# A minibinder for a TfoX N-terminal domain-containing protein

Our target was a TfoX N-terminal domain-containing protein from a Cytophagales bacterium.

Target sequence: MAKDPSTIPPEKIALYQKLLATDDRLEMKGKKFRYTSLNGHMFTYLDPTGTLGIRMSKEDQKAFGEQYGSEPFIQYNSVMRDYVKVPAGLFEDTETLAPWLQKSYEHIASLKPKPTTKKKN

Starting binder sequence: SKILESILNFVMNLSEDEMAAIMDKLYEKYGKDPKEAMKEAGISDEQMEKIMDELSKMIEEEMGDEATDMQKPFFMFLGLLYIAIQLKNQ

A model of the two together, with the target as the first chain:
């Protein structure tokens, strides 16, 4: 039987919940994978294997890569160009990672909202 | 491949929030990754690479650098799911 990709490792879900709890504005969505979004823009993504990606400005991507590595965040063989892949060690370090998430949120908040179909675009 | 072109057009009209929600529900409904379903149907690793390359070329030709980060993986997911369903119906 093929592995069920819907089962995110519980310890990764706990780390993700801890990270998101650093900011009251964040709401975890999804079930088989988890994500956050603002105004129609997804900006964090926890895939079924427990790998975390965070969308950042180009400037912050560069700074992040210089400190923590530049491995691409890949989903279905597609590079998610604006996302950094969070190394497992950093994912375990909520205090260090939370400021990067904060900058990500502010970057996403600066973008033009992309309404959903429910908002009758 | 009119169906794949229709899927591509569908993807182009969604927000990332909508794409994520749809992908999550389809994952739940079908219970497995489309890539795994295709492998169970007998698609070799080599055939899989060719299929994924063809799908990637379709979205690159249509959108190029304008594709949002979720559009490509979502199109790949839907394209593979469609093909897996077609193989099951054979």
């Amino acid at each position: 039987m093929a592995k069920d990709p819907s089962t995110i490792p519980p310890e990764k879900i706990a780390l993700y919940q801890k990270l998101l709890a650093t900011d009251d504005r964040l709401e975890m969505k999804g079930k088989k994978f988890r994500y956050t979004s603002l105004n129609g823009h997804m900006f964090t993504y926890l895939d079924p294997t427990g790998t975390l990606g965070i969308r950042m400005s180009k400037e912050d991507q560069k700074a992040f890569g210089e400190q923590y590595g530049s491995e691409p965040f890949i989903q279905y063989n597609s590079v998610m160009r604006d996302y950094v892949k969070v190394p497992a060690g950093l994912f375990e370090d909520t205090e260090t990672l939370a400021p990067w998430l904060q900058k990500s949120y502010e970057h996403i908040a600066s973008l033009k909202p992309k309404p959903t179909t429910k908002k009758k675009n | 491949s009119k169906i794949l072109e229709s899927i591509l057009n569908f993807v182009m009209n969604l927000s990332e929030d909508e794409m994520a929600a749809i992908m999550d529900k389809l994952y739940e409904k079908y219970g497995k990754d489309p890539k795994e379903a295709m492998k169970e149907a007998g698609i070799s690793d080599e055939q899989m690479e060719k299929i994924m390359d063809e799908l990637s070329k379709m979205i690159e030709e249509e959108m190029g650098d304008e594709a949002t980060d979720m559009q490509k993986p979502f199109f790949m997911f839907l394209g593979l799911l469609y093909i897996a369903i077609q193989l099951k119906n054979q």

Every structure and outcome you will meet here was computed, and none comes from a measurement.

## The edges of the interface

We began with glutamate in place of the binder's Leu14, which had no steady target contact, and arginine in place of Glu40, which grazed target Ala2. Computed binding went down sharply. No reliable pose emerged, and such marginal contacts cannot tell us why.

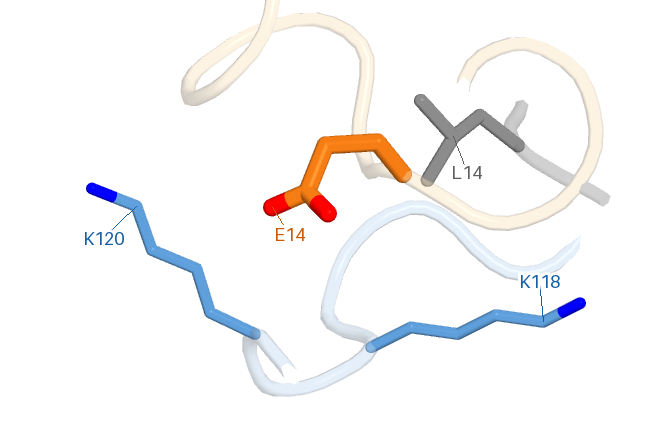
Glutamate (orange) in place of binder Leu14 (gray), with target Lys118 and Lys120 in blue. In every panel, a dashed line is a polar contact in that particular model; the text follows the consensus of the predictions, so the two can differ.

The next mutant also had arginine in place of Glu40, now with glutamine in place of Glu60, another binder residue without a steady partner. This pair was predicted to weaken binding. Neither new side chain settled against the target, and binder Asp33 lost its hydrogen bond to target Tyr76, so the effect may have been indirect.

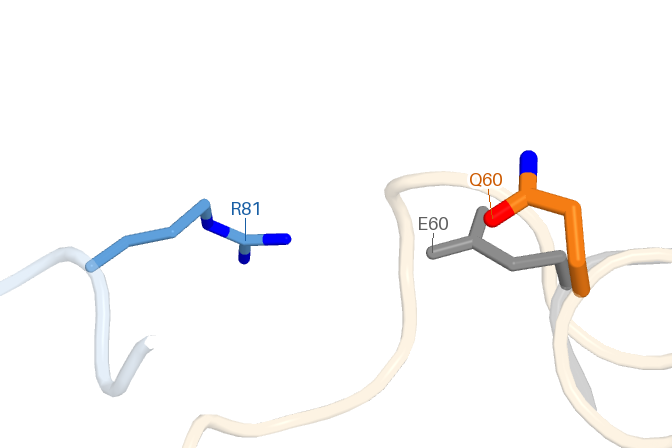
Glutamine in place of binder Glu60, shown with target Arg81.

## Helix 2 and the approach to helix 5

At the start of the binder's helix 2 came glutamine in place of Glu16 and tyrosine in place of Asp17. Glu16 had hydrogen-bonded to the backbone of target Met42 and paired with target Arg55; Asp17 had a salt bridge to target Lys29 and a hydrogen bond to target Ser37. Computed binding fell steeply, leaving no trustworthy pose. Removing neighbouring negative charges from a site with positive partners was a plausible cause.

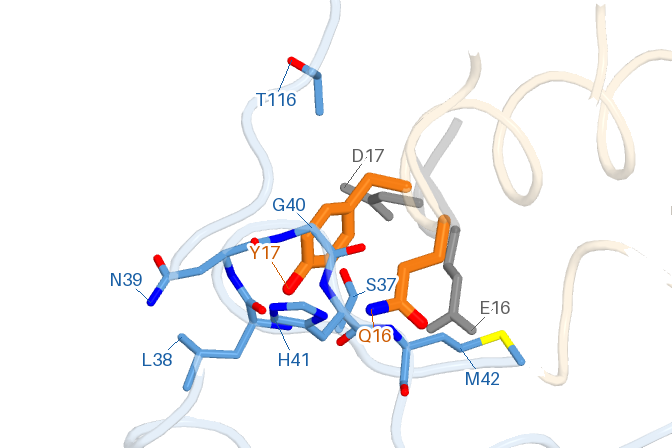
Tyrosine in place of binder Asp17 and glutamine in place of Glu16, overlaid on the parent's pose beside target Ser37, Gly40 and Met42.

Then came tyrosine in place of binder Asp65, which formed a salt bridge with target Arg81, and lysine in place of Met70, which lay against target Met42 and Tyr45. The prediction was much weaker binding, again without a dependable pose. Losing an ion pair could have hurt, as could pushing a charge into a greasy patch.

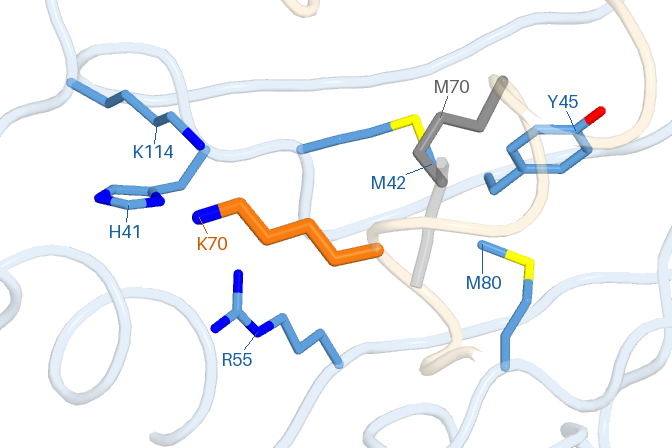
Lysine in place of binder Met70, overlaid on the parent's pose near target Met42, Tyr45 and Arg55.

Another mutant had phenylalanine in place of binder Asp69, which hydrogen-bonded to the backbone of target Arg81 and Asp82, and tryptophan in place of Phe77, which rested on target Tyr76. Computed binding went far down. Phe69 lay against target Arg55, Arg81 and Tyr83, and Trp77 still met target Tyr76. A phenyl ring cannot replace aspartate's hydrogen bonds, which probably contributed.

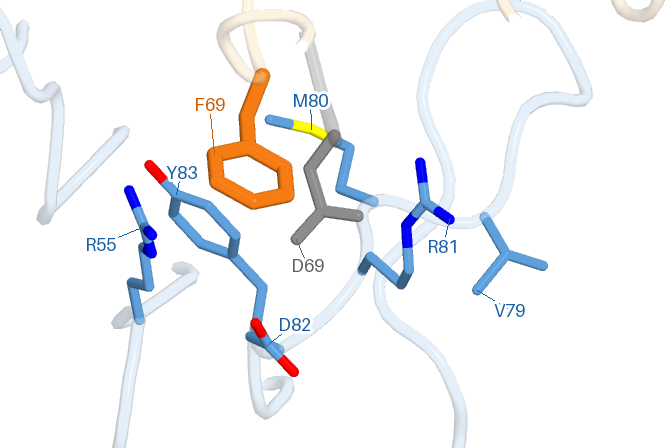
Phenylalanine in place of binder Asp69, among target Arg55, Arg81, Asp82 and Tyr83.

Glutamine in place of binder Glu16, the partner of target Met42 and Arg55, returned alongside tyrosine in place of Met76, which leaned on target Tyr76. Together they were predicted to weaken binding. The new tyrosine spread across target Tyr76, Asn77 and Ser78, but Gln16 only brushed target Gly40 and Met42. Its lost backbone hydrogen bond may have outweighed the added packing.

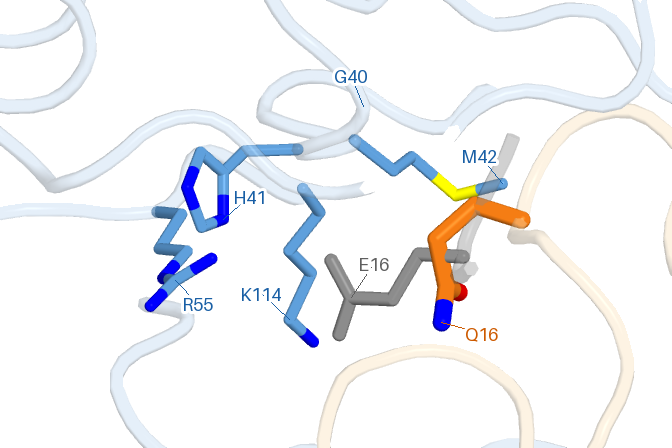
Glutamine in place of binder Glu16, near target Gly40, Met42 and Arg55.

What about leucine in place of both Glu18 and Phe77 of the binder? The glutamate had hydrogen-bonded to the side chain and backbone of target Thr117, while the phenylalanine sat on target Tyr76. Computed binding dropped a long way, and the pose became uncertain. Leucine offers neither a polar tip nor an aromatic face, and either loss could have mattered.

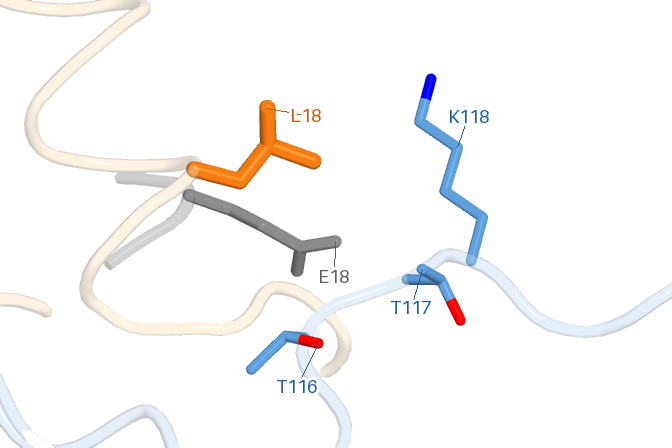
Leucine in place of binder Glu18, beside target Thr116 and Thr117.

We saw that site again with serine in place of binder Glu18, the partner of target Thr116 and Thr117, and aspartate in place of the unengaged Leu14. Computed binding went down. Ser18 hardly reached the target, although Asp14 took over the hydrogen bond to target Thr117's backbone. Farther off, binder Asp65 lost its salt bridge, so the local rescue was apparently not enough.

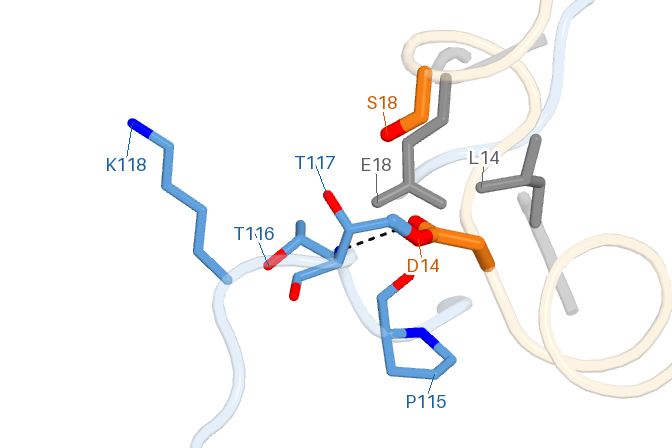
Aspartate in place of binder Leu14 and serine in place of Glu18, along target Pro115 to Lys118.

## Along the target's backbone

Now consider aspartate in place of binder Glu16, which held target Met42 and Arg55, and glutamate in place of Asp24, which hydrogen-bonded to the backbone of target Lys31 and Lys32. This exchange was predicted to strengthen binding, and the mutant became the parent sequence.

Asp16 gave up the salt bridge but kept its bond to target Met42 and added a backbone-to-backbone bond with target Gly40. Glu24 extended its hydrogen bonding to the backbone of target Phe33. Carboxylates accept bonds from backbone NH groups well, and these lengths probably fitted better, though we cannot divide the credit.

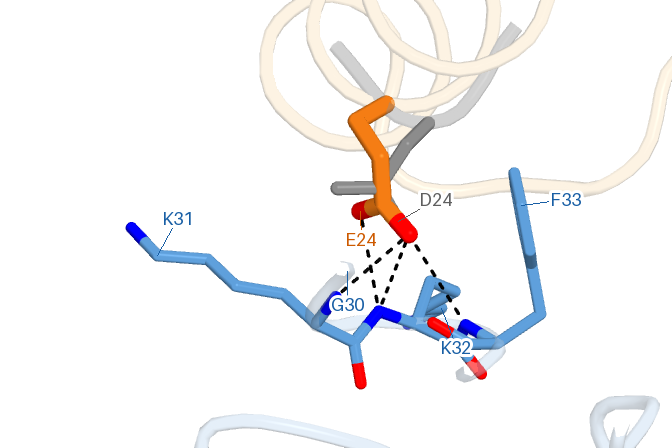
Glutamate in place of binder Asp24, against target Gly30, Lys31, Lys32 and Phe33.

From that parent came glutamate in place of Asp16, the partner of target Gly40 and Met42, and tyrosine in place of Phe77, which contacted target Tyr76. Computed binding went down heavily. The backbone bond to target Gly40 vanished. Tyr77 kept its contact, but binder Asp33 lost its bond to target Tyr76, so either site could have been responsible.

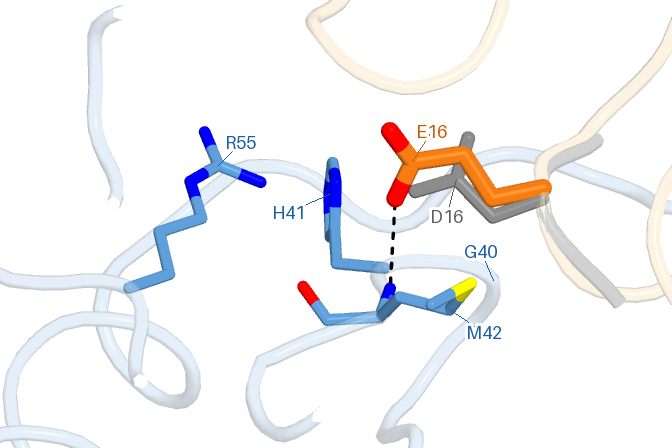
Glutamate in place of binder Asp16, near target Gly40, His41, Met42 and Arg55.

The following mutant carried glutamine in place of binder Glu24, which gripped the target backbone from Lys31 to Phe33, and arginine in place of Leu80, which lay on target Tyr76. These substitutions were predicted to weaken binding greatly. Gln24 kept the backbone bonds, but the pose shifted, Arg80 scarcely touched the target, and binder Asp33 and Lys35 let go of target Tyr76. Both the missing charge and the disturbed tyrosine site were suspects.

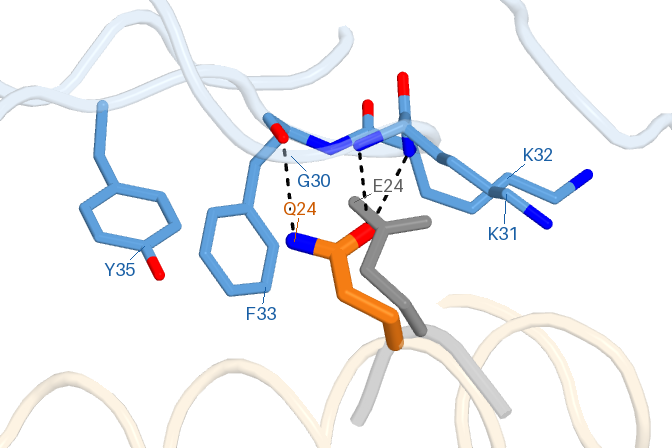
Glutamine in place of binder Glu24, beside target Gly30 to Phe33 and Tyr35.

## Around the target's Tyr76

Here we had methionine in place of binder Lys35 and phenylalanine in place of Met52. Both originals contacted target Tyr76, and Met52 also reached target Asn77. Computed binding was essentially unchanged, so the parent sequence stayed. The newcomers kept the same partners, suggesting that these positions tolerate different sources of nonpolar surface.

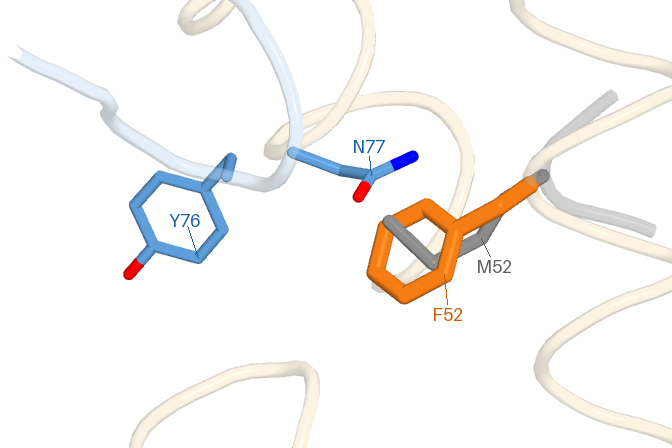
Phenylalanine in place of binder Met52, next to target Tyr76 and Asn77.

Next were phenylalanine in place of binder Tyr27, which lay against target Lys32 and Phe33, and asparagine in place of Asp33, which hydrogen-bonded to target Tyr76. Down went computed binding. Phe27 retained only target Lys32, and Asn33 lost the hydrogen bond. An amide is a weaker acceptor than a carboxylate, which may explain part of the decline.

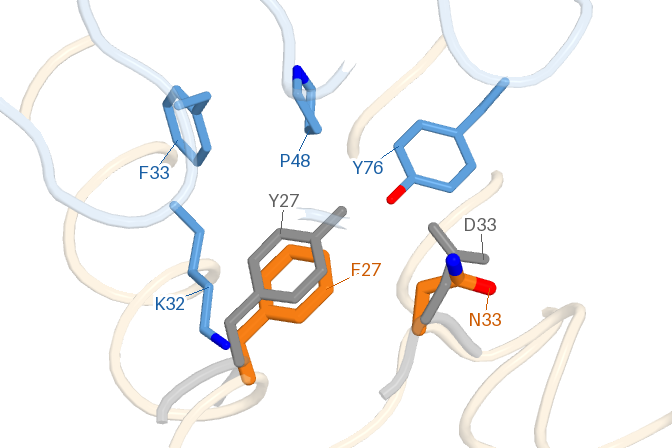
Phenylalanine in place of binder Tyr27 and asparagine in place of Asp33, with target Lys32, Phe33 and Tyr76.

## Helix 2 and its flanking loops

Take now asparagine in place of binder Ser15, which skimmed target Gly40, Lys114 and Thr116, and methionine in place of Ala20, which touched target Phe33 and Tyr35. Computed binding went up, and both substitutions were carried forward.

Asn15 settled against target Gly40 and hydrogen-bonded to the backbone of target Lys114. Met20 kept alanine's partners and reached on to target Met42 and Tyr45. Its flexible, nonpolar chain probably filled space that a methyl group had left empty, though the asparagine may have helped as well.

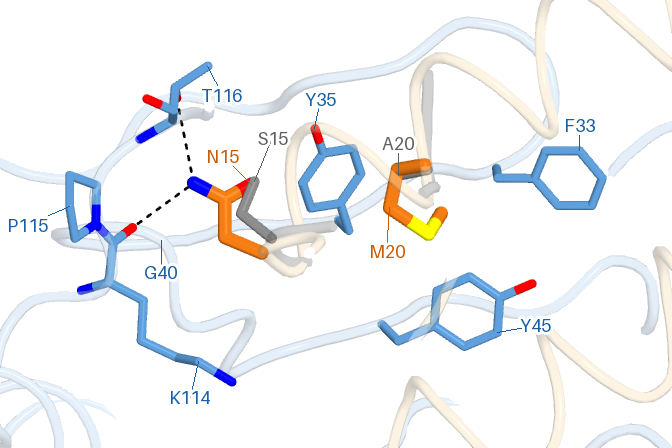
Methionine in place of binder Ala20 and asparagine in place of Ser15, with target Phe33, Tyr35, Tyr45 and Lys114.

On this new parent came proline in place of Asp16, which bonded to the backbone of target Gly40 and Met42, and arginine in place of Lys32, which just reached target Pro5. The pair was predicted to weaken binding. Pro16 stayed in contact but lost its hydrogen bonds, binder Asn15 came away from target Lys114, and Arg32 found no steady partner. Proline has neither a backbone NH nor a carboxylate, a likely handicap here.

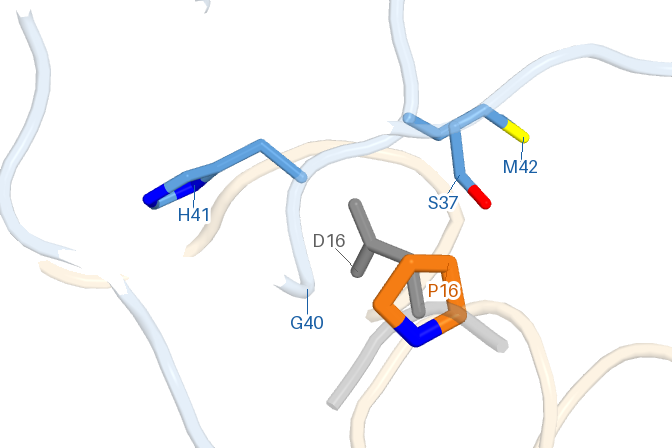
Proline in place of binder Asp16, against target Gly40, His41 and Met42.

Then we had glutamate in place of binder Asp17, which engaged target Lys29, Tyr35 and Ser37, and leucine in place of Gly31, which grazed target Pro5. Computed binding held roughly level, and neither was kept. Glu17 preserved the salt bridge and the serine bond, trading target Tyr35 for target Gly40's backbone, while Leu31 made no lasting contact. Either acid seemed to serve at position 17.

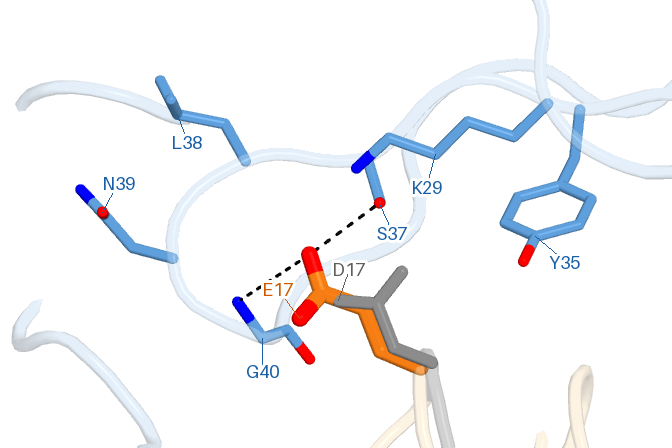
Glutamate in place of binder Asp17, near target Lys29, Tyr35, Ser37 and Gly40.

Another mutant put leucine in place of binder Met20, nestled among target Phe33, Tyr35, Met42 and Tyr45, and tryptophan in place of Lys32, at the fringe of target Pro5. Little change in binding was predicted, and the parent stood. Leu20 missed target Tyr45 but kept the rest, while Trp32 met target Ala2. Leucine apparently filled enough of the patch, unless the tryptophan masked a loss.

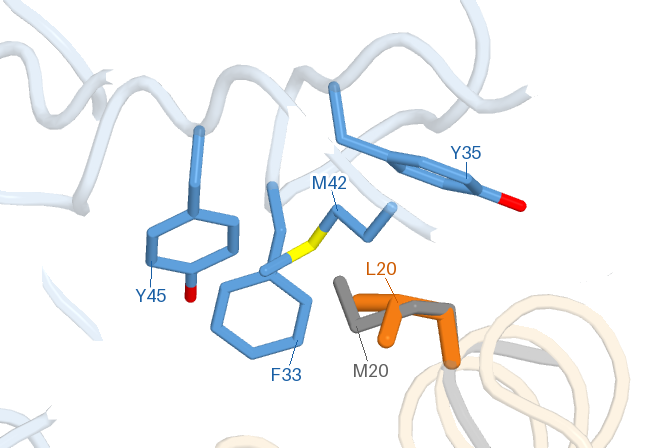
Leucine in place of binder Met20, among target Phe33, Tyr35, Met42 and Tyr45.

## Beside the target's Lys32 and Phe33

We come to tryptophan in place of binder Tyr27, then touching target Asp4, Pro5, Lys32 and Phe33, and asparagine in place of Met76, which rested on target Tyr76. This combination was predicted to strengthen binding and became the parent sequence.

Trp27 lay against target Ser6, Lys32 and Phe33, where its broader ring may have fitted better. Asn76 exchanged nonpolar contact for hydrogen bonds to target Ser78 and the backbone of target Tyr76. That suggested a polar opportunity beside the target's ring, although neither substitution was tested alone.

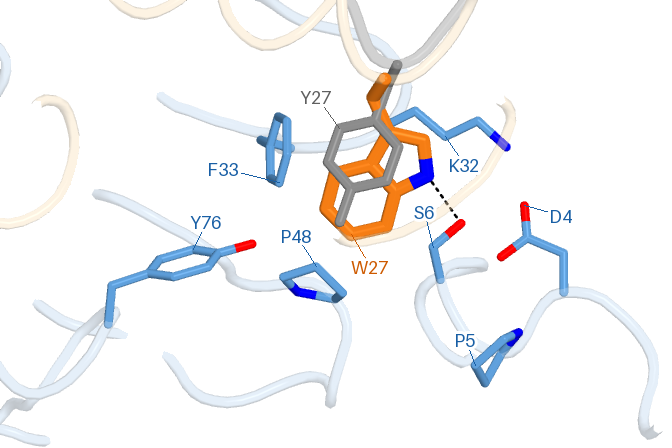
Tryptophan in place of binder Tyr27, near target Pro5, Ser6, Lys32 and Phe33.

That parent received tyrosine in place of Leu14, which brushed target Lys114, and lysine in place of Glu24, which bonded to the target backbone from Lys31 to Phe33. Computed binding went down steeply. Tyr14 reached target Thr117, but Lys24 lost all those hydrogen bonds and touched only target Lys31. A positive side chain was probably ill suited to a loop presenting NH groups and lysines.

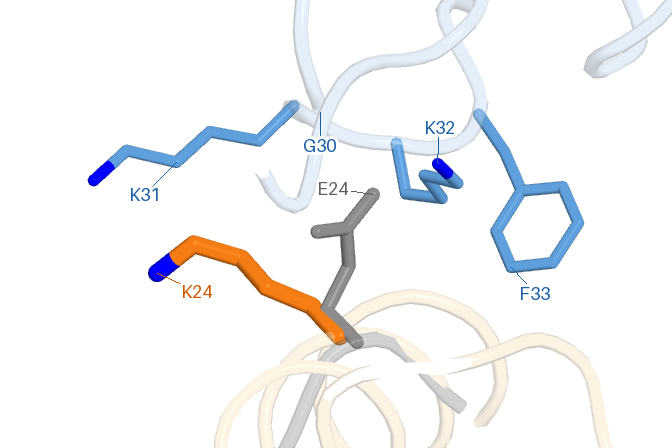
Lysine in place of binder Glu24, facing target Gly30, Lys31, Lys32 and Phe33.

## The whole interface

The best design therefore carried Asn15, Asp16, Met20, Glu24, Trp27 and Asn76. Its modelled interface was confident, and it was predicted to bind far more strongly than the starting binder.

Final binder sequence: SKILESILNFVMNLNDDEMMAIMEKLWEKYGKDPKEAMKEAGISDEQMEKIMDELSKMIEEEMGDEATDMQKPFFNFLGLLYIAIQLKNQ

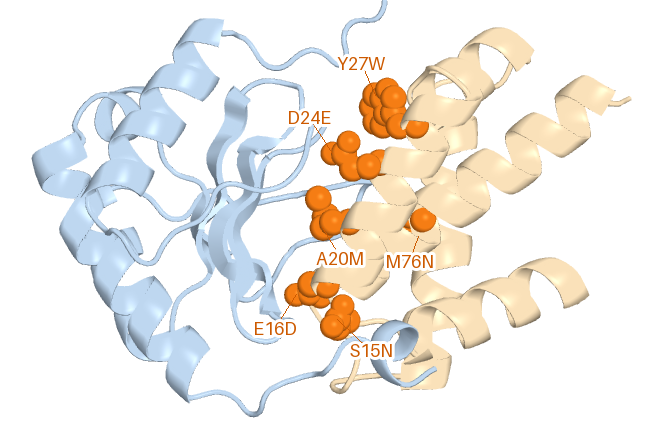
The final complex, with the target pale blue, the binder pale orange and the side chains that differ from the start as orange spheres.

So what does this target want? Remembering that substitutions came in pairs, the predictions favor an acidic helix 2: aspartate at binder position 16 for target Gly40 and Met42, either acid at 17 for target Lys29 and Ser37, glutamate at 18 for target Thr117, and glutamate at 24 for the target's Lys31 to Phe33 backbone. They also favor asparagine at 15, methionine or leucine at 20 against the target's aromatic patch, and tryptophan at 27.

Around target Tyr76, they favor keeping binder Asp33, Phe77 and Leu80, with asparagine at 76 and some freedom at 35 and 52. Binder Asp65 and Asp69 suit target Arg81, and Met70 suits target Met42. What they argue against is neutralizing or reversing the interface acids, putting proline at 16, or bringing positive charges into the nonpolar contacts at 70 and 80.